Target, an HPt domain-containing protein: MSQEKIIVTIDKDLEDLIPGFLSNRNKEIALLQRAHAAGDFPTMQSIGHSLKGVGGGYGFDRMSELGAEIETAAKCRMIDHLKELIESYSDYLARVEIRYA

Starting antibody Fv, numbered sequentially along each chain: VH: DVQLQESGPSLVKPSQTLSLTCSVTGDSITNDDWSWIRKFPGNRLEYMGYVDKLGDTLYNPSLKSRISITRDTSKNQYYLDLNSVTTEDTATYYCANDDLDYWGQGTLVTVSA VL: DIVLTQSPATLSVTPGNSVSLSCRASQSVSFLLHWYQQKSHESPRLLIKAASIRESGIPSRFSGSGSGTDFTLSINSVETEDFGMYFCQQSRGPFYTFGGGTKLEIK

Folding the sequences together gives this model.
Amino acid sequence: MSQEKIIVTIDKDLEDLIPGFLSNRNKEIALLQRAHAAGDFPTMQSIGHSLKGVGGGYGFDRMSELGAEIETAAKCRMIDHLKELIESYSDYLARVEIRYA
Amino acid sequence: DVQLQESGPSLVKPSQTLSLTCSVTGDSITNDDWSWIRKFPGNRLEYMGYVDKLGDTLYNPSLKSRISITRDTSKNQYYLDLNSVTTEDTATYYCANDDLDYWGQGTLVTVSA
Amino acid sequence: DIVLTQSPATLSVTPGNSVSLSCRASQSVSFLLHWYQQKSHESPRLLIKAASIRESGIPSRFSGSGSGTDFTLSINSVETEDFGMYFCQQSRGPFYTFGGGTKLEIK
């Protein structure tokens, strides 16, 4: 990816939690990809719902927006759109750069 | 099918707490997120907030210091408390599920001295 | 907040004619735009979800289109039961917002 980094500013008190948080989010990309290949919309919906909630709680606003899009696309069975959204989420995570405040 | 029904007072005095109940039938409230919405005179709709499947809440920032949404899974009910009401809180209050495809019938609450 | 602007505020139509209702968002909501009907003394009813997907049980004369910031609800051959208020609603942001509504009334 030659894309510019996406700066996410996180509460300094959460610093110790962020590596584990991001590790789990990266594991979810593979899970989303497998669910998409299998046509497993309930799994994609559940992951989208979780991303929507946890993204906001940690200050990852774009993650929360992607979660809302994935959740709705899964509820509506928009399989091709889900592929694009999963790619966007993977790109987002690869570009995120954390700054603590 | 899922059905929602609001209940509570139709008249509340300024500075009091508006308290409403939503009774849900046809599904367990642990299976979805549940919302409160209100419609002001003049047809403006305002999303107030939700309680999620785990019992965690998210509130409209304009109401954050005044609003509380709670639930009782044993009664299959969830609740709205809106503190320190003024006449500007006069509205029809609706409960609804997360997707806003199941709505209660709405209850008009008038805030008047 | 994402502001949704609906136009026109009022549409007068003779039954049998077709209409289009507009919803414009202050910033992109992607495809996360939904349409509701509310008749007098009733609760809102979901018509169209995700910009273009008709909810189960909604007559085929209702259709939705658009993405990003500009969305349209179309009603082909309006019936007398269709008169009432129409609202758009976005779910892209953490807090849902609604448009101000379009009143569809008999001409």
């Amino acid at each position: 990816m030659s894309q510019e980094k996406i700066i996410v500013t996180i509460d300094k008190d959460l610093e110790d939690l962020i590596p584990g948080f991001l590790s789990n989010r990266n594991k979810e990309i593979a899970l989303l990809q497998r669910a998409h290949a299998a046509g497993d919309f309930p799994t994609m919906q559940s992951i989208g719902h979780s991303l929507k909630g946890v993204g906001g709680g940690y200050g990852f606003d774009r993650m929360s927006e992607l979660g809302a899009e994935i959740e709705t696309a899964a509820k509506c069975r928009m399989i091709d759109h889900l592929k694009e959204l999963i790619e966007s989420y993977s790109d987002y995570l690869a570009r995120v750069e954390i700054r603590y405040a | 099918d899922v059905q929602l029904q609001e209940s509570g007072p139709s008249l509340v005095k300024p500075s009091q707490t508006l308290s409403l109940t939503c009774s849900v039938t046809g599904d367990s409230i642990t299976n979805d997120d549940w919302s409160w919405i209100r419609k002001f005179p003049g047809n403006r709709l305002e999303y107030m907030g939700y309680v999620d499947k785990l019992g965690d809440t998210l509130y409209n920032p304009s109401l954050k210091s005044r609003i509380s949404i709670t639930r009782d899974t044993s009664k299959n009910q969830y609740y709205l408390d809106l503190n320190s009401v003024t006449t500007e809180d006069t509205a029809t209050y609706y409960c609804a599920n997360d997707d806003l495809d199941y709505w209660g019938q709405g209850t008009l609450v008038t805030v008047s001295a | 907040d994402i502001v949704l602007t609906q136009s026109p505020a009022t549409l007068s139509v003779t039954p049998g004619n077709s209409v289009s209702l507009s919803c414009r968002a202050s910033q992109s909501v992607s495809f996360l735009l939904h349409w509701y009907q509310q008749k007098s003394h009733e609760s809102p009813r979901l018509l169209i979800k995700a910009a273009s997907i008709r909810e189960s049980g909604i007559p085929s004369r209702f259709s939705g289109s658009g993405s990003g910031t500009d969305f349209t609800l179309s009603i082909n051959s309006v019936e007398t039961e269709d008169f009432g208020m129409y609202f758009c609603q976005q779910s892209r942001g953490p807090f849902y917002t609604f448009g101000g509504g379009t009143k569809l009334e008999i001409k």

All structures and outcomes here come from computational prediction, and none has been measured in an assay.

## Trial 1: VL position 50

What does VL A50D do to the starting design?

Predicted binding is far weaker, so the parent sequence stays. VL A50, in CDR-L2, lightly touches target T72 and C76, whereas the aspartate variant cannot be placed reliably on the target. A larger, charged side chain may fit poorly against these uncharged residues.

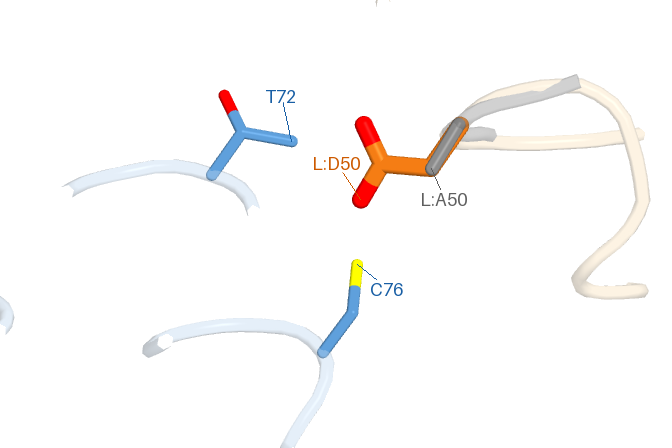
VL A50D is laid onto the earlier design's pose near target T72 and C76, with the old side chain gray, the new one orange and target residues blue. Only one of the repeated predictions is pictured each time, with dashes for its possible hydrogen bonds; the discussion ignores those that don't recur across predictions.

## Trial 2: Changes in three loops

How does VH D33S/D99N fare together with VL S30Y/F31L?

It ranks far lower and is discarded. In the parent sequence, VH D33 hydrogen-bonds to target H49, VH D99 forms a salt bridge with target K75, and VL S30 hydrogen-bonds to target E69. VL F31 rests against target E69, T72, A73, M78, H81 and L85. The variant has no dependable modelled pose, and the loss cannot be assigned to any one mutation.

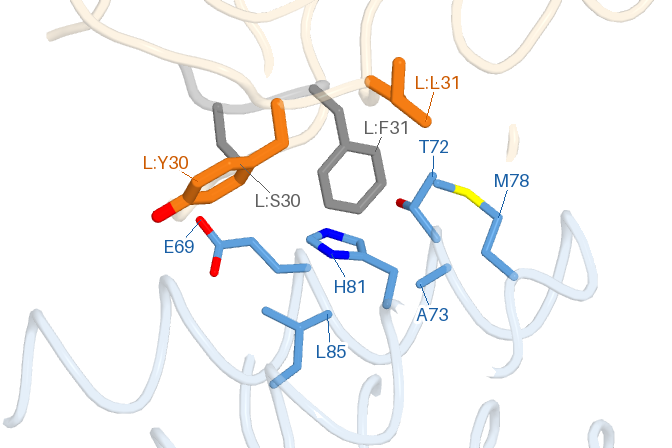
VL S30Y/F31L is shown with target E69, T72, A73, M78, H81 and L85.

## Trial 3: VH position 53

What follows from reversing a CDR-H2 charge with VH K53E?

The variant is predicted to bind more tightly and becomes the parent sequence. Both lysine and glutamate only graze target H49, so the contacts do not explain the gain. Possibly an acid is the better neighbor for histidine, which can donate a hydrogen bond or carry a positive charge.

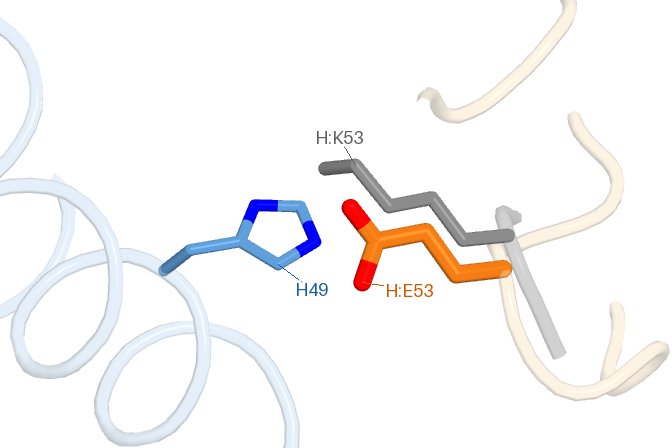
VH K53E is shown with target H49.

## Trial 4: VH position 33

How does CDR-H1 respond to VH D33W?

The mutation is predicted to impair binding and is not kept. VH D33 now only brushes target H49, while tryptophan lies against target K52 and G53. Elsewhere, VL I53 loses its packing with target M78, suggesting that the bulky ring gains local contact by shifting the fit.

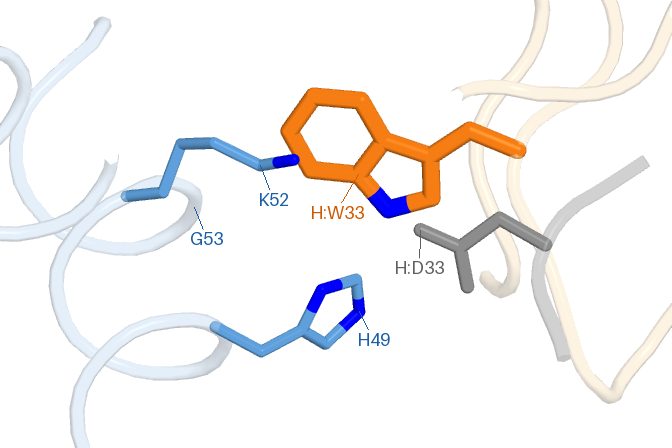
VH D33W appears beside target H49, K52 and G53.

## Trial 5: VL position 92

What happens when VL R92L removes a charge from CDR-L3?

Predicted binding is stronger, and the mutation joins the parent sequence. Arginine forms salt bridges with target E65 and E69 but also sits near the positive target R62. Leucine packs against both glutamates, and elsewhere VH E53 gains a hydrogen bond to target H49. Packing and relief from repulsion may together outweigh the lost salt bridges.

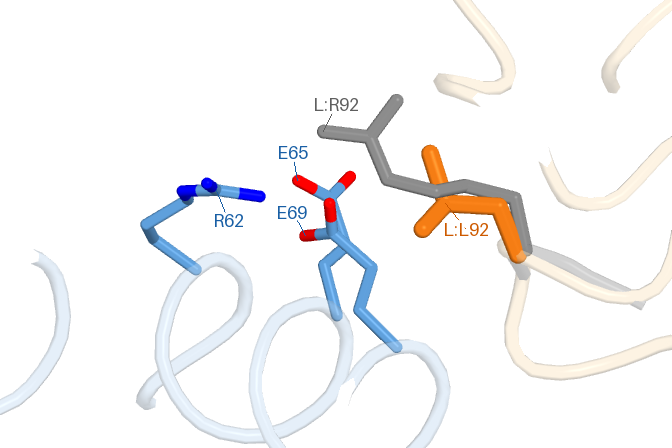
VL R92L is shown with target R62, E65 and E69.

## Trial 6: VL position 55

What is the effect of VL E55M in CDR-L2?

The design ranks about the same, and the parent sequence keeps its glutamate. Neither side chain makes lasting contact with the target, which probably explains why removing the charge matters so little.

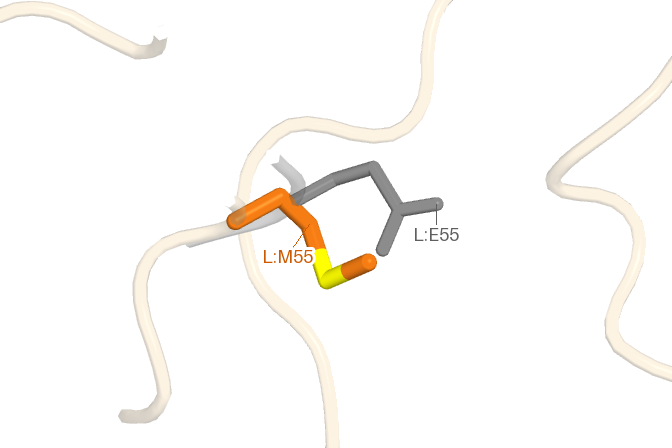
VL E55M is shown with no target residue close enough to draw.

## Trial 7: An acid at VL 92

How does VL L92E compare with the parent sequence?

It is predicted to bind more weakly, so leucine stays. Glutamate forms a salt bridge with target R62 and still packs against target E65 and E69, but brings a negative charge close to both. Taken with trial 5, this suggests that either charge meets repulsion in this mixed patch, while neutral leucine avoids it.

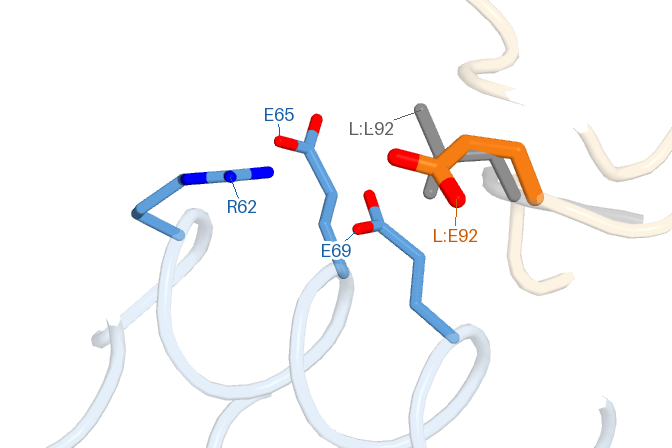
VL L92E appears beside target R62, E65 and E69.

## Trial 8: VL position 93

What comes of adding a long, basic side chain with VL G93R?

Predicted binding is essentially unchanged, and the parent sequence stays. Glycine has no stable target contact, whereas arginine lies against target E65 and forms a salt bridge with it. The costs of shedding water and immobilizing a flexible side chain may cancel that attraction.

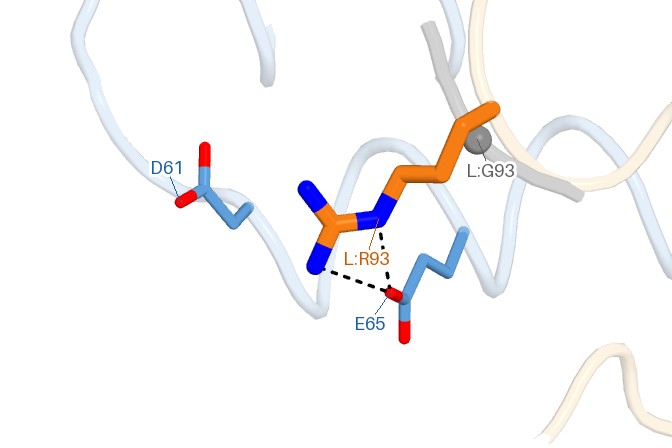
VL G93R is shown with target D61 and E65.

## Trial 9: VL position 31

What does VL F31S do in CDR-L1?

It is predicted to impair binding severely and is dropped. The phenylalanine ring packs across target E69, T72, A73, M78, H81 and L85, while serine keeps no consistent contact. This partly hydrophobic patch appears to need a large nonpolar partner, making VL F31 a likely anchor.

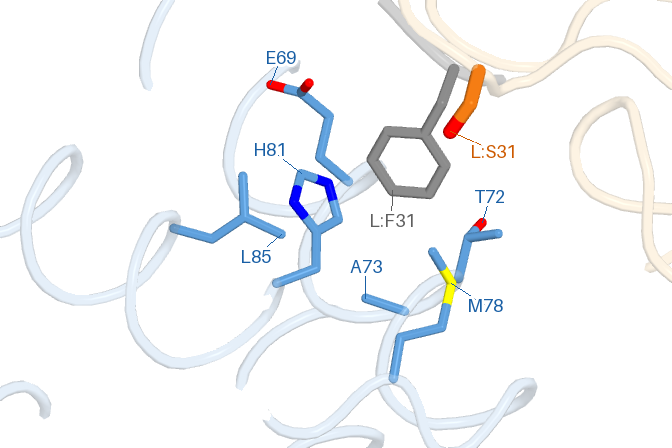
VL F31S appears with target E69, T72, A73, M78, H81 and L85.

## Trial 10: CDR-H1, L2 and L3

What results from combining VH D32T/D33W with VL I53V/G93R?

The combination ranks higher, and all four mutations enter the parent sequence. VH T32 lightly touches target H49, where aspartate had no lasting contact. VH W33 replaces a glancing contact with packing on target H49 and K52, and VH E53 now packs against that histidine too. VL V53 keeps isoleucine's contact with target C76 but not with M78, and VL R93 adds its salt bridge to target E65.

Alone, VH D33W ranks lower in an earlier parent sequence and VL G93R makes little difference. The altered surroundings may let tryptophan settle better, but no single mutation can take the credit.

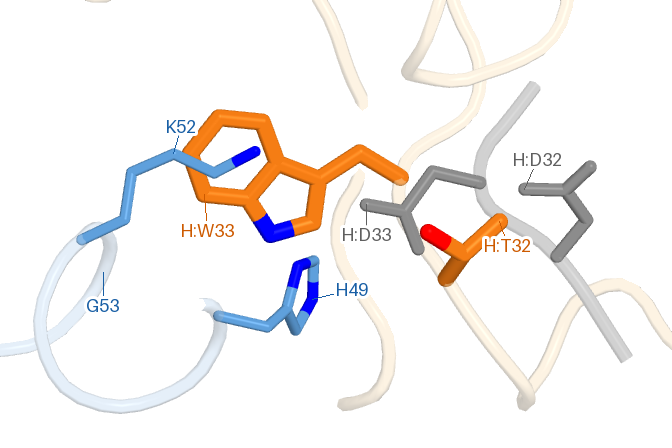
VH D32T/D33W is shown with target H49, K52 and G53.

## Trial 11: CDR-H1, L1 and L3

Where does VH T32S with VL S30Y/R93Y/Y96F rank?

It ranks lower, leaving the parent sequence in place. VL Y30 packs against target R62 and E69 but lacks serine's hydrogen bond to the latter. VL Y93 only skims target E65, giving up the salt bridge. VH S32 and VL F96 lose light contacts with target H49 and K52, respectively, and the salt bridge from VH D98 to target K52 also disappears. The lost polar interactions may add up, though their separate effects are unknown.

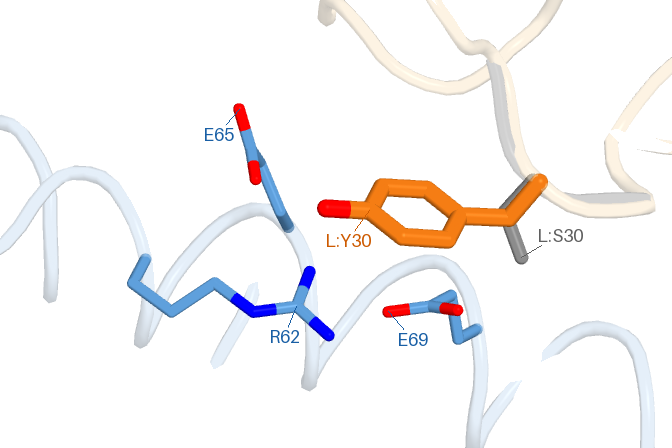
VL S30Y appears beside target R62, E65 and E69.

## Trial 12: CDR-H1, H2 and L3

How does VH T32N/W33D/D52N behave alongside VL P94H?

Predicted binding stays about level, and none of these mutations is carried forward. VH N32 loses threonine's light touch on target H49, VH D33 only grazes that residue in place of tryptophan's packing, and VH E53 stops packing against it. VH position 52 has no stable contact either way, while VL H94 newly brushes target K52. The contacts do not explain the even result, which suggests that VH W33 is dispensable in this combination.

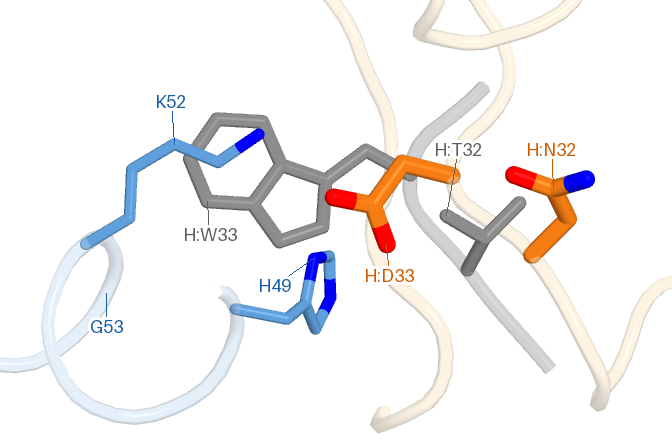
VH T32N/W33D is shown with target H49, K52 and G53.

## Trial 13: VL position 96

What changes when VL Y96R swaps an aromatic ring for a positive charge?

The ranking hardly moves, and tyrosine is retained. Tyrosine makes only marginal contact with target K52, and arginine puts a like charge near it. The contacts leave this tolerance unexplained, although two flexible side chains might ease their repulsion by turning toward water.

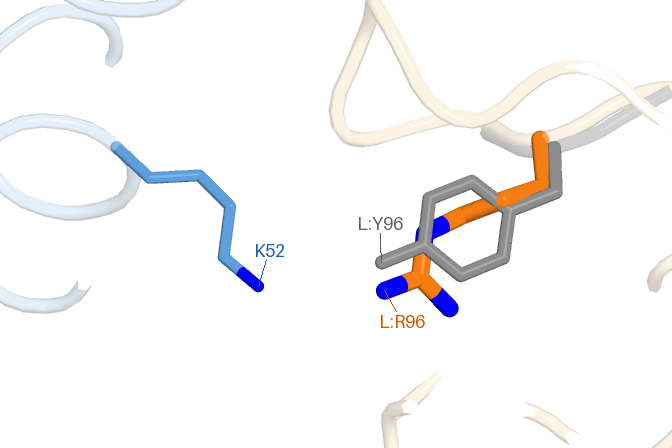
VL Y96R appears beside target K52.

## Trial 14: Lysine at VL 93

How do the two basic side chains compare in VL R93K?

The variant is predicted to bind about as tightly, so the parent sequence keeps arginine. Both residues pack against target E65 and form a salt bridge with it. Since glycine performs comparably in trial 8, this position seems fairly permissive.

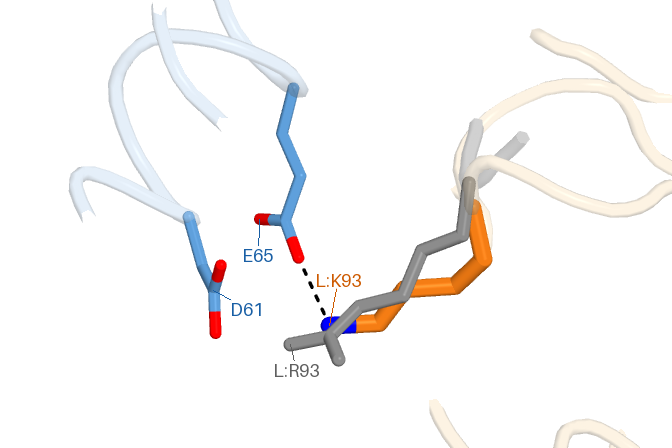
VL R93K is shown with target D61 and E65.

## Trial 15: VL position 32

What is the result of enlarging a hydrophobic side chain with VL L32F?

Predicted binding is far weaker, and the mutation is rejected. Leucine nestles against target A68, E69 and T72, whereas the phenylalanine variant yields no trustworthy placement. The wider, rigid ring may simply lack room against this helix.

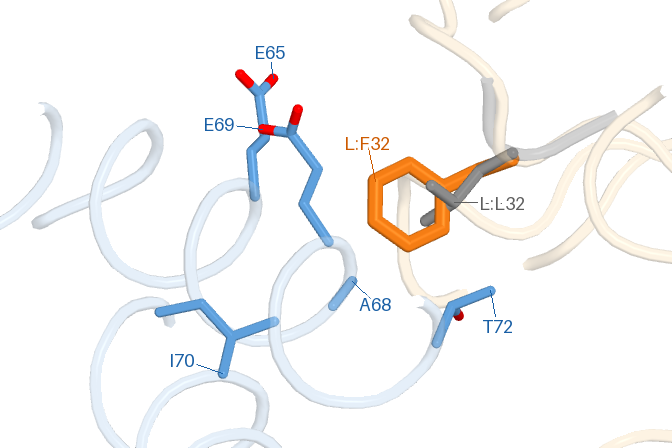
VL L32F is laid onto the earlier design's pose near target E65, A68, E69, I70 and T72.

## The resulting design

The best design comes from trial 10 and ranks far higher than the start. It carries VH D32T/D33W/K53E and VL I53V/R92L/G93R, and its interface is predicted with confidence.

Final sequence: VH: DVQLQESGPSLVKPSQTLSLTCSVTGDSITNTWWSWIRKFPGNRLEYMGYVDELGDTLYNPSLKSRISITRDTSKNQYYLDLNSVTTEDTATYYCANDDLDYWGQGTLVTVSA VL: DIVLTQSPATLSVTPGNSVSLSCRASQSVSFLLHWYQQKSHESPRLLIKAASVRESGIPSRFSGSGSGTDFTLSINSVETEDFGMYFCQQSLRPFYTFGGGTKLEIK

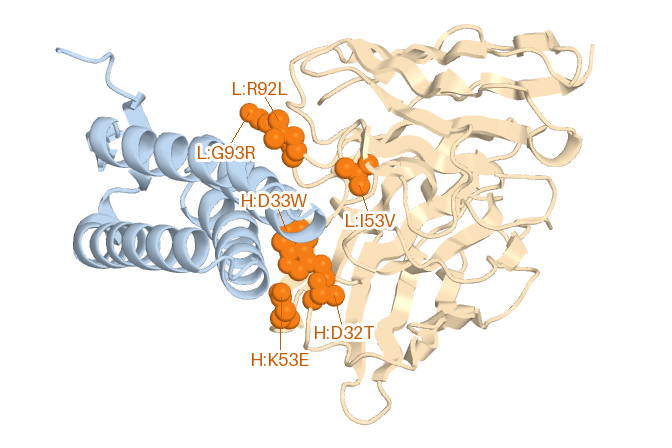
The whole final complex is shown with the target pale blue, the binder pale orange and side chains that differ from the start as orange spheres.

## What this target wants

On this mostly helical site, the predictions favor a closely fitted nonpolar center: phenylalanine at VL 31 over the patch around target A73, M78 and L85, leucine at VL 32 against target A68, E69 and T72, and a small alanine at VL 50. Serine at VL 31, phenylalanine at VL 32 and aspartate at VL 50 are the clearest things to avoid.

Around that center, they favor leucine over either arginine or glutamate at VL 92, where target R62, E65 and E69 mix their charges, and glutamate over lysine at VH 53, beside target H49. The final model also has a hydrogen bond from VL S30 to target E69, and salt bridges from VH D98 and D99 to target K52 and K75, respectively, though none is tested alone.

Tryptophan at VH 33 appears in a higher-ranking design only alongside other mutations, and the single mutations tried at VL 55, 93 and 96 change little. Overall, the predictions favor preserving the nonpolar fit and weighing each charge against all its neighbors over simply adding salt bridges.